Biochemist: The target is an HTH araC/xylS-type domain-containing protein from Bacillota, and the binder is a nanobody, with each chain numbered sequentially.
Target sequence: MSDIDSLRIKKMIDYIHDHYTERLELAPIAKTAGIGERECLRYFQRMIQISPLQYLIKYRVTKGASMLLDDKTCSVSDVSIRCGFDSPSNFIQTFKRFFKCSPREYRKNDLIKI
Starting nanobody, our first parent sequence: QVQLVETGGGLVQPGGSLRLSCAASGFLVQYRLMGWARQVPGKGLEWVSYIYFNGRTFYQDSVKGRFTISRDNAKSTVYLQMNSLKPEDTAVYYCATSHTLSPDLRDMDSWGQGTQVTVSS

In silico complex, binder last:
């Protein structure tokens, strides 16, 4: 992987991390690397093997998982909103897809056990 | 195509140290779940340690404090530093990865061929 390719993907990923609770727009992501939206999609497919949207959603649910463990008083519904999901149902469905368990099950089984 | 190649296994005395390396190609290690599992003689395959793409690490209780998982993103390599090795750590060690965030071994997408670690005097 070339130095420029590494820099470009890092800039685009950093943008996603800094804006992960906001609606996804490819133009600002691509702009951080000085490339077009089509090239942005190609970079993600080649180097990450998932789309920018899929990466954003994966990042959101990972942040949600941390919130579930760091603050046991925060409801699943509250966590979903804080990490940028439109609804608790969408968060739960997505969480199950990535973690292969529900947010409630994840919280119950604490990271130390897994 | 994802490929994982483990190196660094060998024979070591109890109390010794080894560093396992998992060279990855076809993907960027920092954006996937990466992990180590081992096949201990007389037991099934068991997880040892994993590292999430956000850098968070997890360890099986029996290795906590002795083993350290890390990664070098520039080299596309994941490491397992094994200190204070015991005979019960004798196993074939495998590197694995997943697009999911599930630490369940059944959810891993790709596996290396394994490297033998033998702890014996």
Structures and outcomes here are all computed: model predictions about the interface, not measured affinities, decide whether an edit counts as helping or hurting.
The first mutant carries L28I in CDR1, F58Q beside CDR2 and S102Y in CDR3. What do the old residues do?

Structural biologist: The binder's Leu28 lies against the target's Met1 and Met47, and Phe58 only grazes Leu111 and Ile114. Ser102 shares a backbone-to-backbone hydrogen bond with the target's Phe98 and touches Lys100. The mutant is expected to reduce affinity sharply. The model finds no reliable placement for it, so there are no new contacts to read. Bulky tyrosine may crowd the spot serine occupies, but three edits came together and none can be singled out.

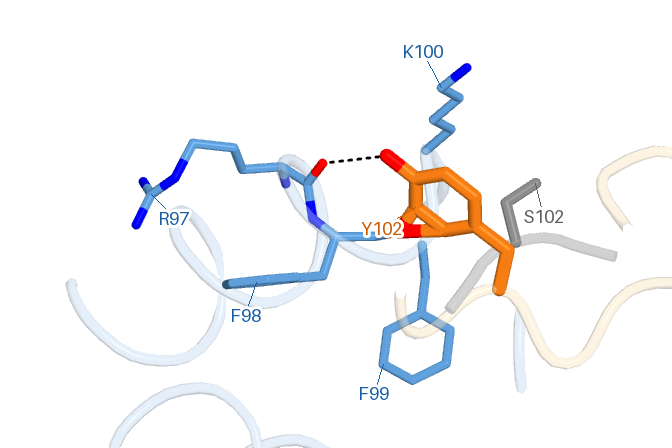
Close-up of S102Y, with the old side chain gray, the new one orange and the target's Arg97, Phe98, Phe99 and Lys100 blue. The close-ups each come from a single predicted structure, whose polar contacts are dashed; the description keeps to bonds found in a majority of the models.

Biochemist: Next, on the same parent sequence, R56H in CDR2 and T100D in CDR3?

Structural biologist: Arg56 has no lasting contact with the target, while Thr100 rests on the target's Lys100. This mutant is much less likely to bind, by the model, and again its placement is unreliable. An acid near a lysine sounds favorable, so the contacts don't explain the result.

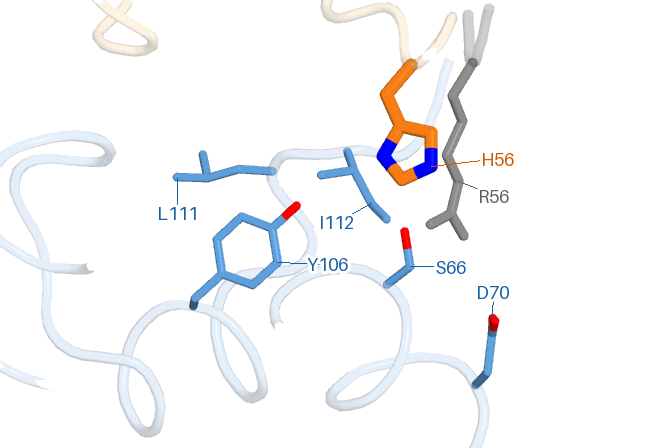
Close-up of R56H, with the target's Ser66, Asp70, Tyr106, Leu111 and Ile112.

Biochemist: What if R56H is paired with F58I instead?

Structural biologist: The old residues are the same idle Arg56 and the lightly touching Phe58. The pair is expected to enhance affinity. His56 now hydrogen-bonds to the backbone of the target's Lys113 and packs against Ile114, whereas Ile58 makes no steady contact. Histidine's ability to combine polar and flat, ring-like contacts may be what helps, though the two edits weren't separated. Both go into the parent sequence.

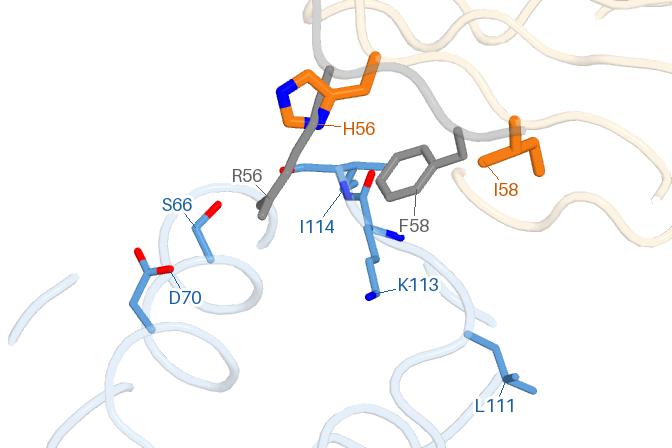
Close-up of R56H and F58I, with the target's Ser66, Asp70, Leu111, Lys113 and Ile114.

Biochemist: On that new parent sequence, consider F27W and Y31M, both in CDR1.

Structural biologist: Phe27 lightly touches the target's Met47 and Gln49. Tyr31 is better buried, against Ile13, Ile48 and Tyr55. Together the edits are expected to hurt badly. No trustworthy pose emerges, and nothing in the contacts tells us which edit is to blame.

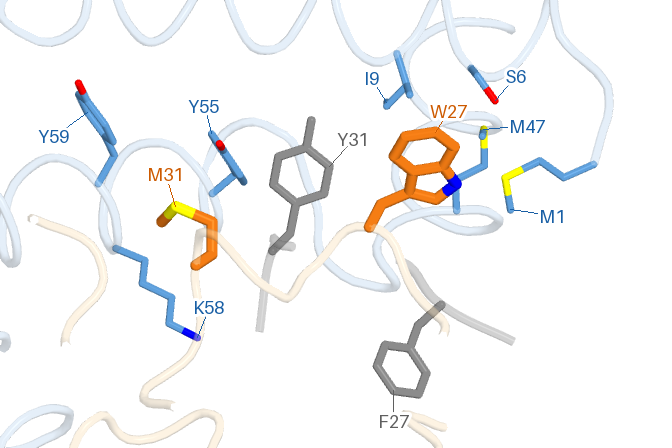
Close-up of Y31M and F27W, with the target's Met1, Ser6, Ile9, Met47, Tyr55, Lys58 and Tyr59.

Biochemist: And T100D by itself?

Structural biologist: In this parent sequence Thr100 packs against the target's Phe98. The single edit is expected to reduce affinity by a wide margin, and the model can't place the mutant dependably. One possible reason is that a charged aspartate suits the apolar face of Phe98 poorly, even with basic residues nearby.

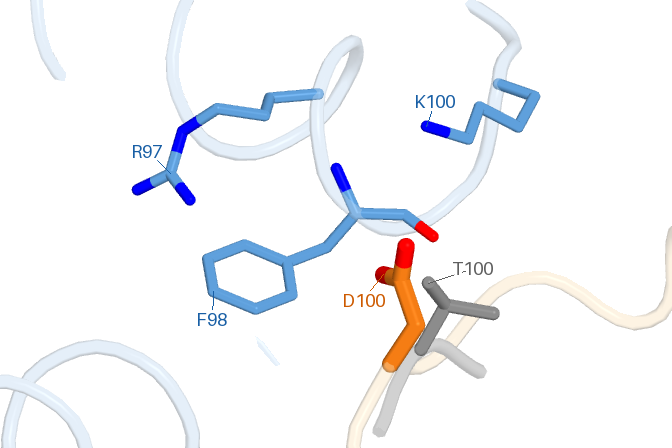
Close-up of T100D, with the target's Arg97, Phe98 and Lys100.

Biochemist: Then a triple: Y31G and R32H in CDR1, with S102P in CDR3.

Structural biologist: Tyr31 sits on the target's Ile13, Ile48 and Tyr55, Arg32 brushes Gln49 and Lys58, and Ser102 keeps its backbone bond to Phe98 and its contact with Lys100. By the model, the triple mutant is far less likely to bind, with no dependable pose. Glycine has no side chain to fill Tyr31's place, which may contribute, but the edits can't be told apart.

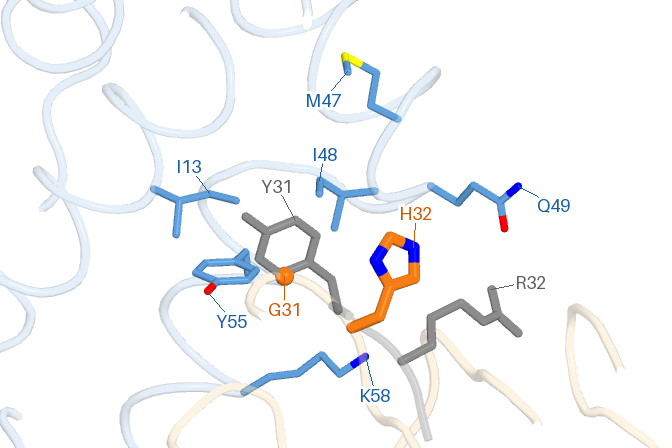
Close-up of Y31G and R32H, with the target's Ile13, Met47, Ile48, Gln49, Tyr55 and Lys58.

Biochemist: How does T100D fare alongside P103I, also in CDR3?

Structural biologist: Thr100 packs on the target's Phe98 and Pro103 on Ile112. The pair is expected to hurt severely. This time the contacts are visible: Asp100 only skims Arg97, Phe98 and Lys100, and Ile103 holds nothing steadily. Nearby positive charge evidently doesn't rescue the aspartate in the model, and the apolar contact with Ile112 is gone.

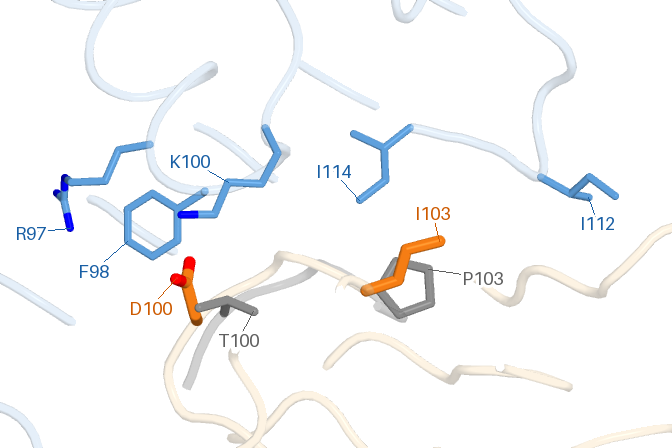
Close-up of T100D and P103I, with the target's Arg97, Phe98, Lys100, Ile112 and Ile114.

Biochemist: Now three neighbors in CDR2: Y52F, F53L and N54D.

Structural biologist: Tyr52 packs on the target's Ile114, Phe53 on Lys58, Tyr59 and Thr62, and Asn54 barely reaches Thr62 and Ile114. The trio is expected to enhance affinity greatly. The pose shifts: Phe52 moves onto Phe99, Leu53 keeps only Lys58, and Asp54 packs on Tyr59, Thr62 and Lys63, forming a salt bridge with Lys63. His56 trades its Lys113 and Ile114 contacts for Ser66. The new charge pairing is a likely contributor, though the trio wasn't split. All three edits join the parent sequence.

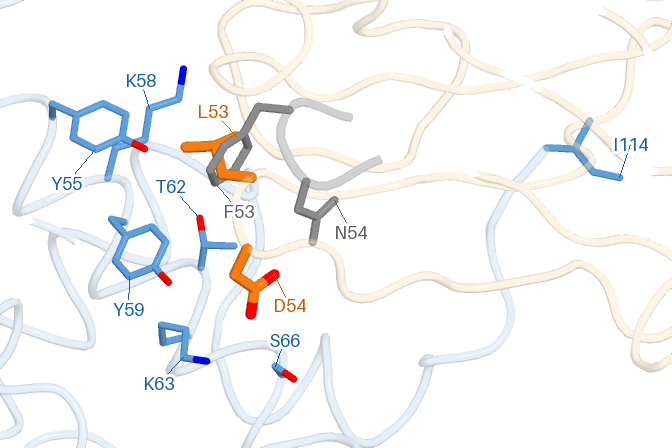
Close-up of F53L and N54D, with the target's Tyr55, Lys58, Tyr59, Thr62, Lys63, Ser66 and Ile114.

Biochemist: Suppose D54N reverses one of those, together with H99Q in CDR3?

Structural biologist: Asp54 holds the Lys63 salt bridge, and His99 makes a hydrogen bond through its backbone to the target's Lys58. The double mutant is expected to reduce affinity heavily, and its pose is unreliable. Asparagine carries no charge to pair with Lys63, which fits the result, but H99Q may share the blame.

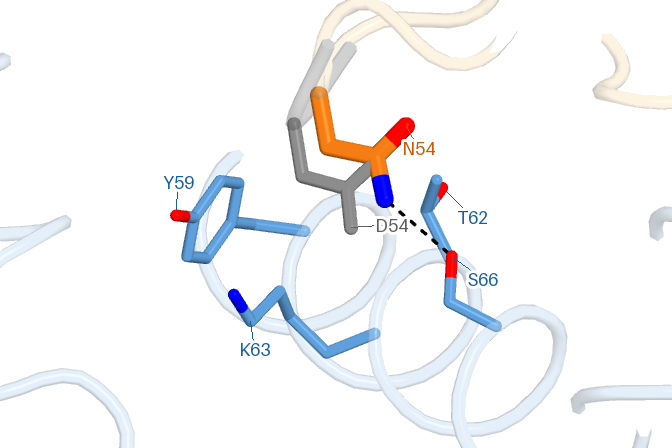
Close-up of D54N, with the target's Tyr59, Thr62, Lys63 and Ser66.

Biochemist: What about H99R with P103I?

Structural biologist: His99 has that backbone bond to Lys58, and Pro103 now packs on the target's Tyr106 and Ile112. Much less likely to bind, by the model, is the verdict here. The mutant has no reliable pose, and this pair alone can't say which edit matters more.

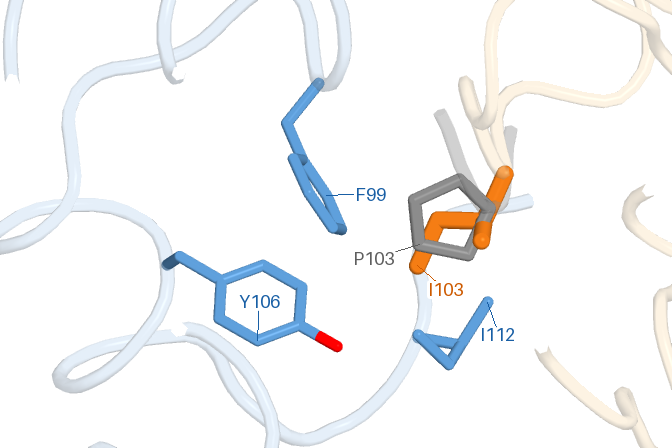
Close-up of P103I, the variant laid onto the earlier design's pose, with the target's Phe99, Tyr106 and Ile112.

Biochemist: Does H99R alone tell us more?

Structural biologist: It changes only the residue whose backbone bonds to Lys58. Even so, the edit is expected to hurt badly, again without a dependable pose. Arginine probably brings unwelcome positive charge close to the target's lysine.

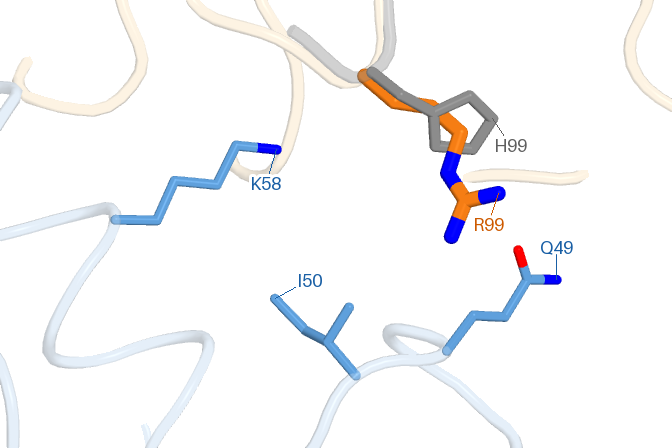
Close-up of H99R, the variant laid onto the earlier design's pose, with the target's Gln49, Ile50 and Lys58.

Biochemist: Next come L28I in CDR1 and Y50W at the edge of CDR2.

Structural biologist: Leu28 packs on the target's Met1, and Tyr50 just grazes Ile112. The mutant is expected to leave affinity about unchanged, so the parent sequence stays. Ile28 still rests on Met1, while Trp50 finds no lasting contact. Leucine and isoleucine are alike in size and polarity, which may be why the swap is tolerated.

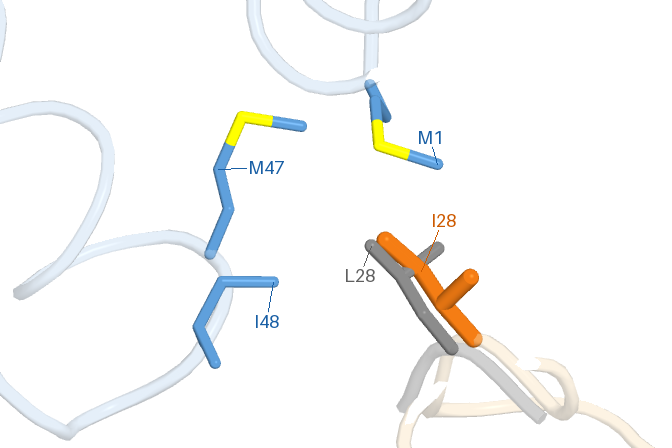
Close-up of L28I, with the target's Met1, Met47 and Ile48.

Biochemist: And Y31V, alone in CDR1?

Structural biologist: Tyr31 packs on the target's Ile13, Ile48 and Tyr55. Replacing it is expected to help. Val31 gives up Ile13 but keeps Ile48 and Tyr55, and its backbone gains a hydrogen bond to Lys58. Nearby, Leu28 reaches Ile9 and Leu53 reaches Tyr55. A compact, apolar side chain seems to suit this greasy patch. Val31 enters the parent sequence.

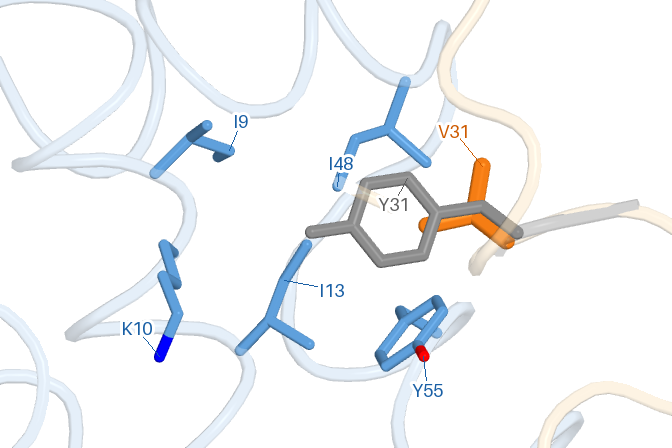
Close-up of Y31V, with the target's Ile9, Lys10, Ile13, Ile48 and Tyr55.

Biochemist: With Val31 in place, try L28S, F52M and L53F.

Structural biologist: Leu28 packs on the target's Met1 and Ile9, Phe52 on Phe99, and Leu53 on Tyr55 and Lys58. The triple is expected to reduce affinity strongly. Phe53 actually gains Tyr59 and Thr62, but Ser28 and Met52 make only faint contacts, Val31 loses its bond to Lys58, and His56 leaves Thr62 and Ser66. Polar serine is a poor match for an apolar patch, one plausible factor among three edits.

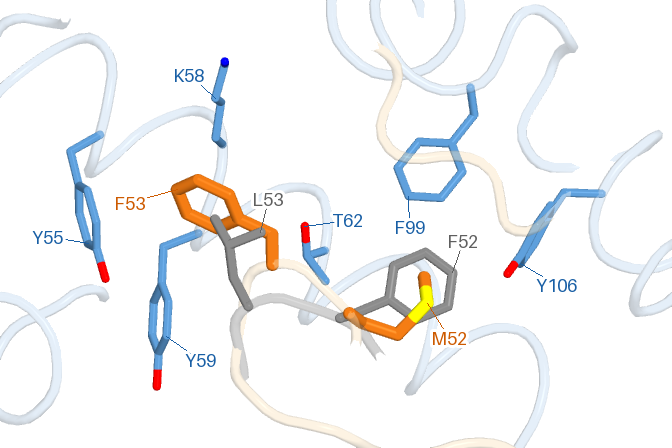
Close-up of L53F and F52M, with the target's Tyr55, Lys58, Tyr59, Thr62, Phe99 and Tyr106.

Biochemist: Then D54S with S102Y?

Structural biologist: Asp54 has its salt bridge to Lys63, and Ser102 its backbone bond to Phe98 plus contacts with Phe99 and Lys100. By the model, this mutant is far less likely to bind. The pose shifts. Ser54 hydrogen-bonds to Thr62 and Tyr102 to Arg97, yet the backbone bonds from Val31 and His99 to Lys58, and from Leu101 to Phe98, disappear. Uncharged serine can't replace the salt bridge, which probably adds to the loss.

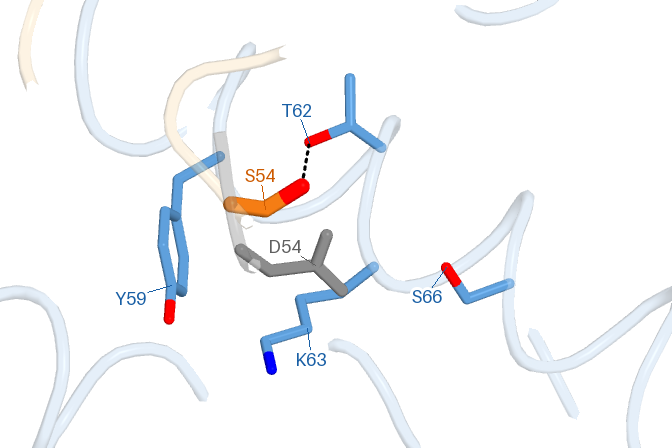
Close-up of D54S, with the target's Tyr59, Thr62, Lys63 and Ser66.

Biochemist: And D54F with H56D?

Structural biologist: Asp54 is the Lys63 partner, and His56 packs on the target's Thr62 and Ser66. Together these edits are expected to hurt a great deal. Phe54 still covers Tyr59, Thr62 and Lys63, and Asp56 hydrogen-bonds to Ser66, but Phe52 leaves Phe99 and Leu53 leaves Tyr55. Contact without charge at 54 seems not to be enough, though H56D may matter too.

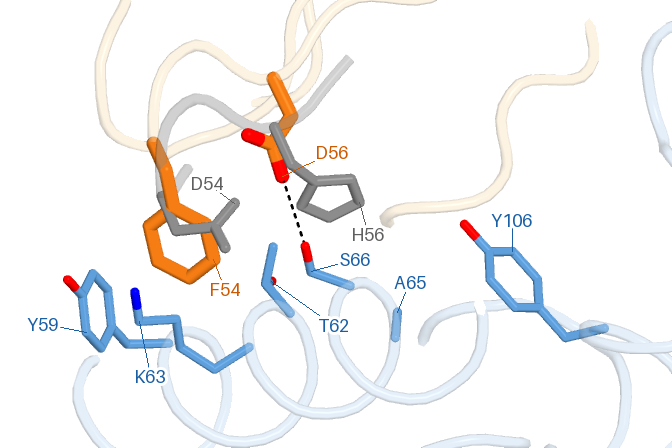
Close-up of D54F and H56D, with the target's Tyr59, Thr62, Lys63, Ala65, Ser66 and Tyr106.

Biochemist: Which design stands at the end, and what does this target want?

Structural biologist: The best is the parent sequence with Val31, Phe52, Leu53, Asp54, His56 and Ile58, expected to bind far better than the start.
Final design: QVQLVETGGGLVQPGGSLRLSCAASGFLVQVRLMGWARQVPGKGLEWVSYIFLDGHTIYQDSVKGRFTISRDNAKSTVYLQMNSLKPEDTAVYYCATSHTLSPDLRDMDSWGQGTQVTVSS

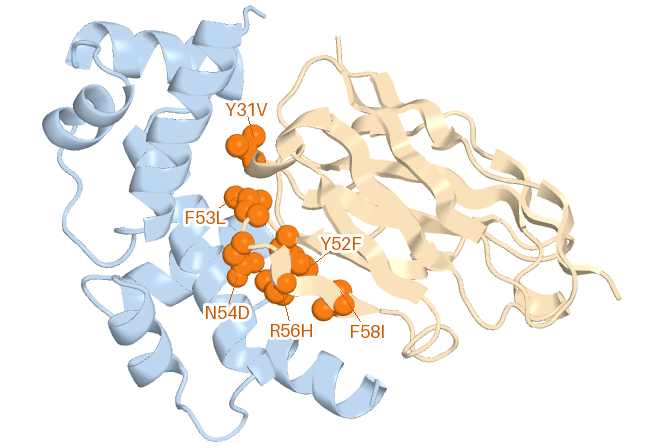
The whole final complex, target pale blue and binder pale orange, with the side chains that differ from the start shown as orange spheres.

Structural biologist: The predictions favor apolar side chains in CDR1: leucine at 28, by Met1 and Ile9, where isoleucine also seems tolerated, and valine at 31, by Ile48 and Tyr55. Valine's benefit was seen alone; glycine and methionine there failed only in company.

In CDR2, they favor phenylalanine at 52 against Phe99, leucine at 53 against Tyr55 and Lys58, and above all an acid at 54 for Lys63. Asparagine, serine and phenylalanine at 54 all did poorly, though always beside another edit. Histidine at 56 suits Thr62 and Ser66, while Ile58 arrived with it and has no clear role of its own.

CDR3 looks least forgiving. Leu101, never varied, covers Lys58, Phe98 and Phe99 and bonds to Phe98 through its backbone. Keep histidine at 99, since arginine fails even alone, and avoid aspartate at 100, which fails alone and in pairs despite the basic neighbors. Small serine at 102 and proline at 103 are the safer choices, but more tentatively, because their replacements were never tested alone.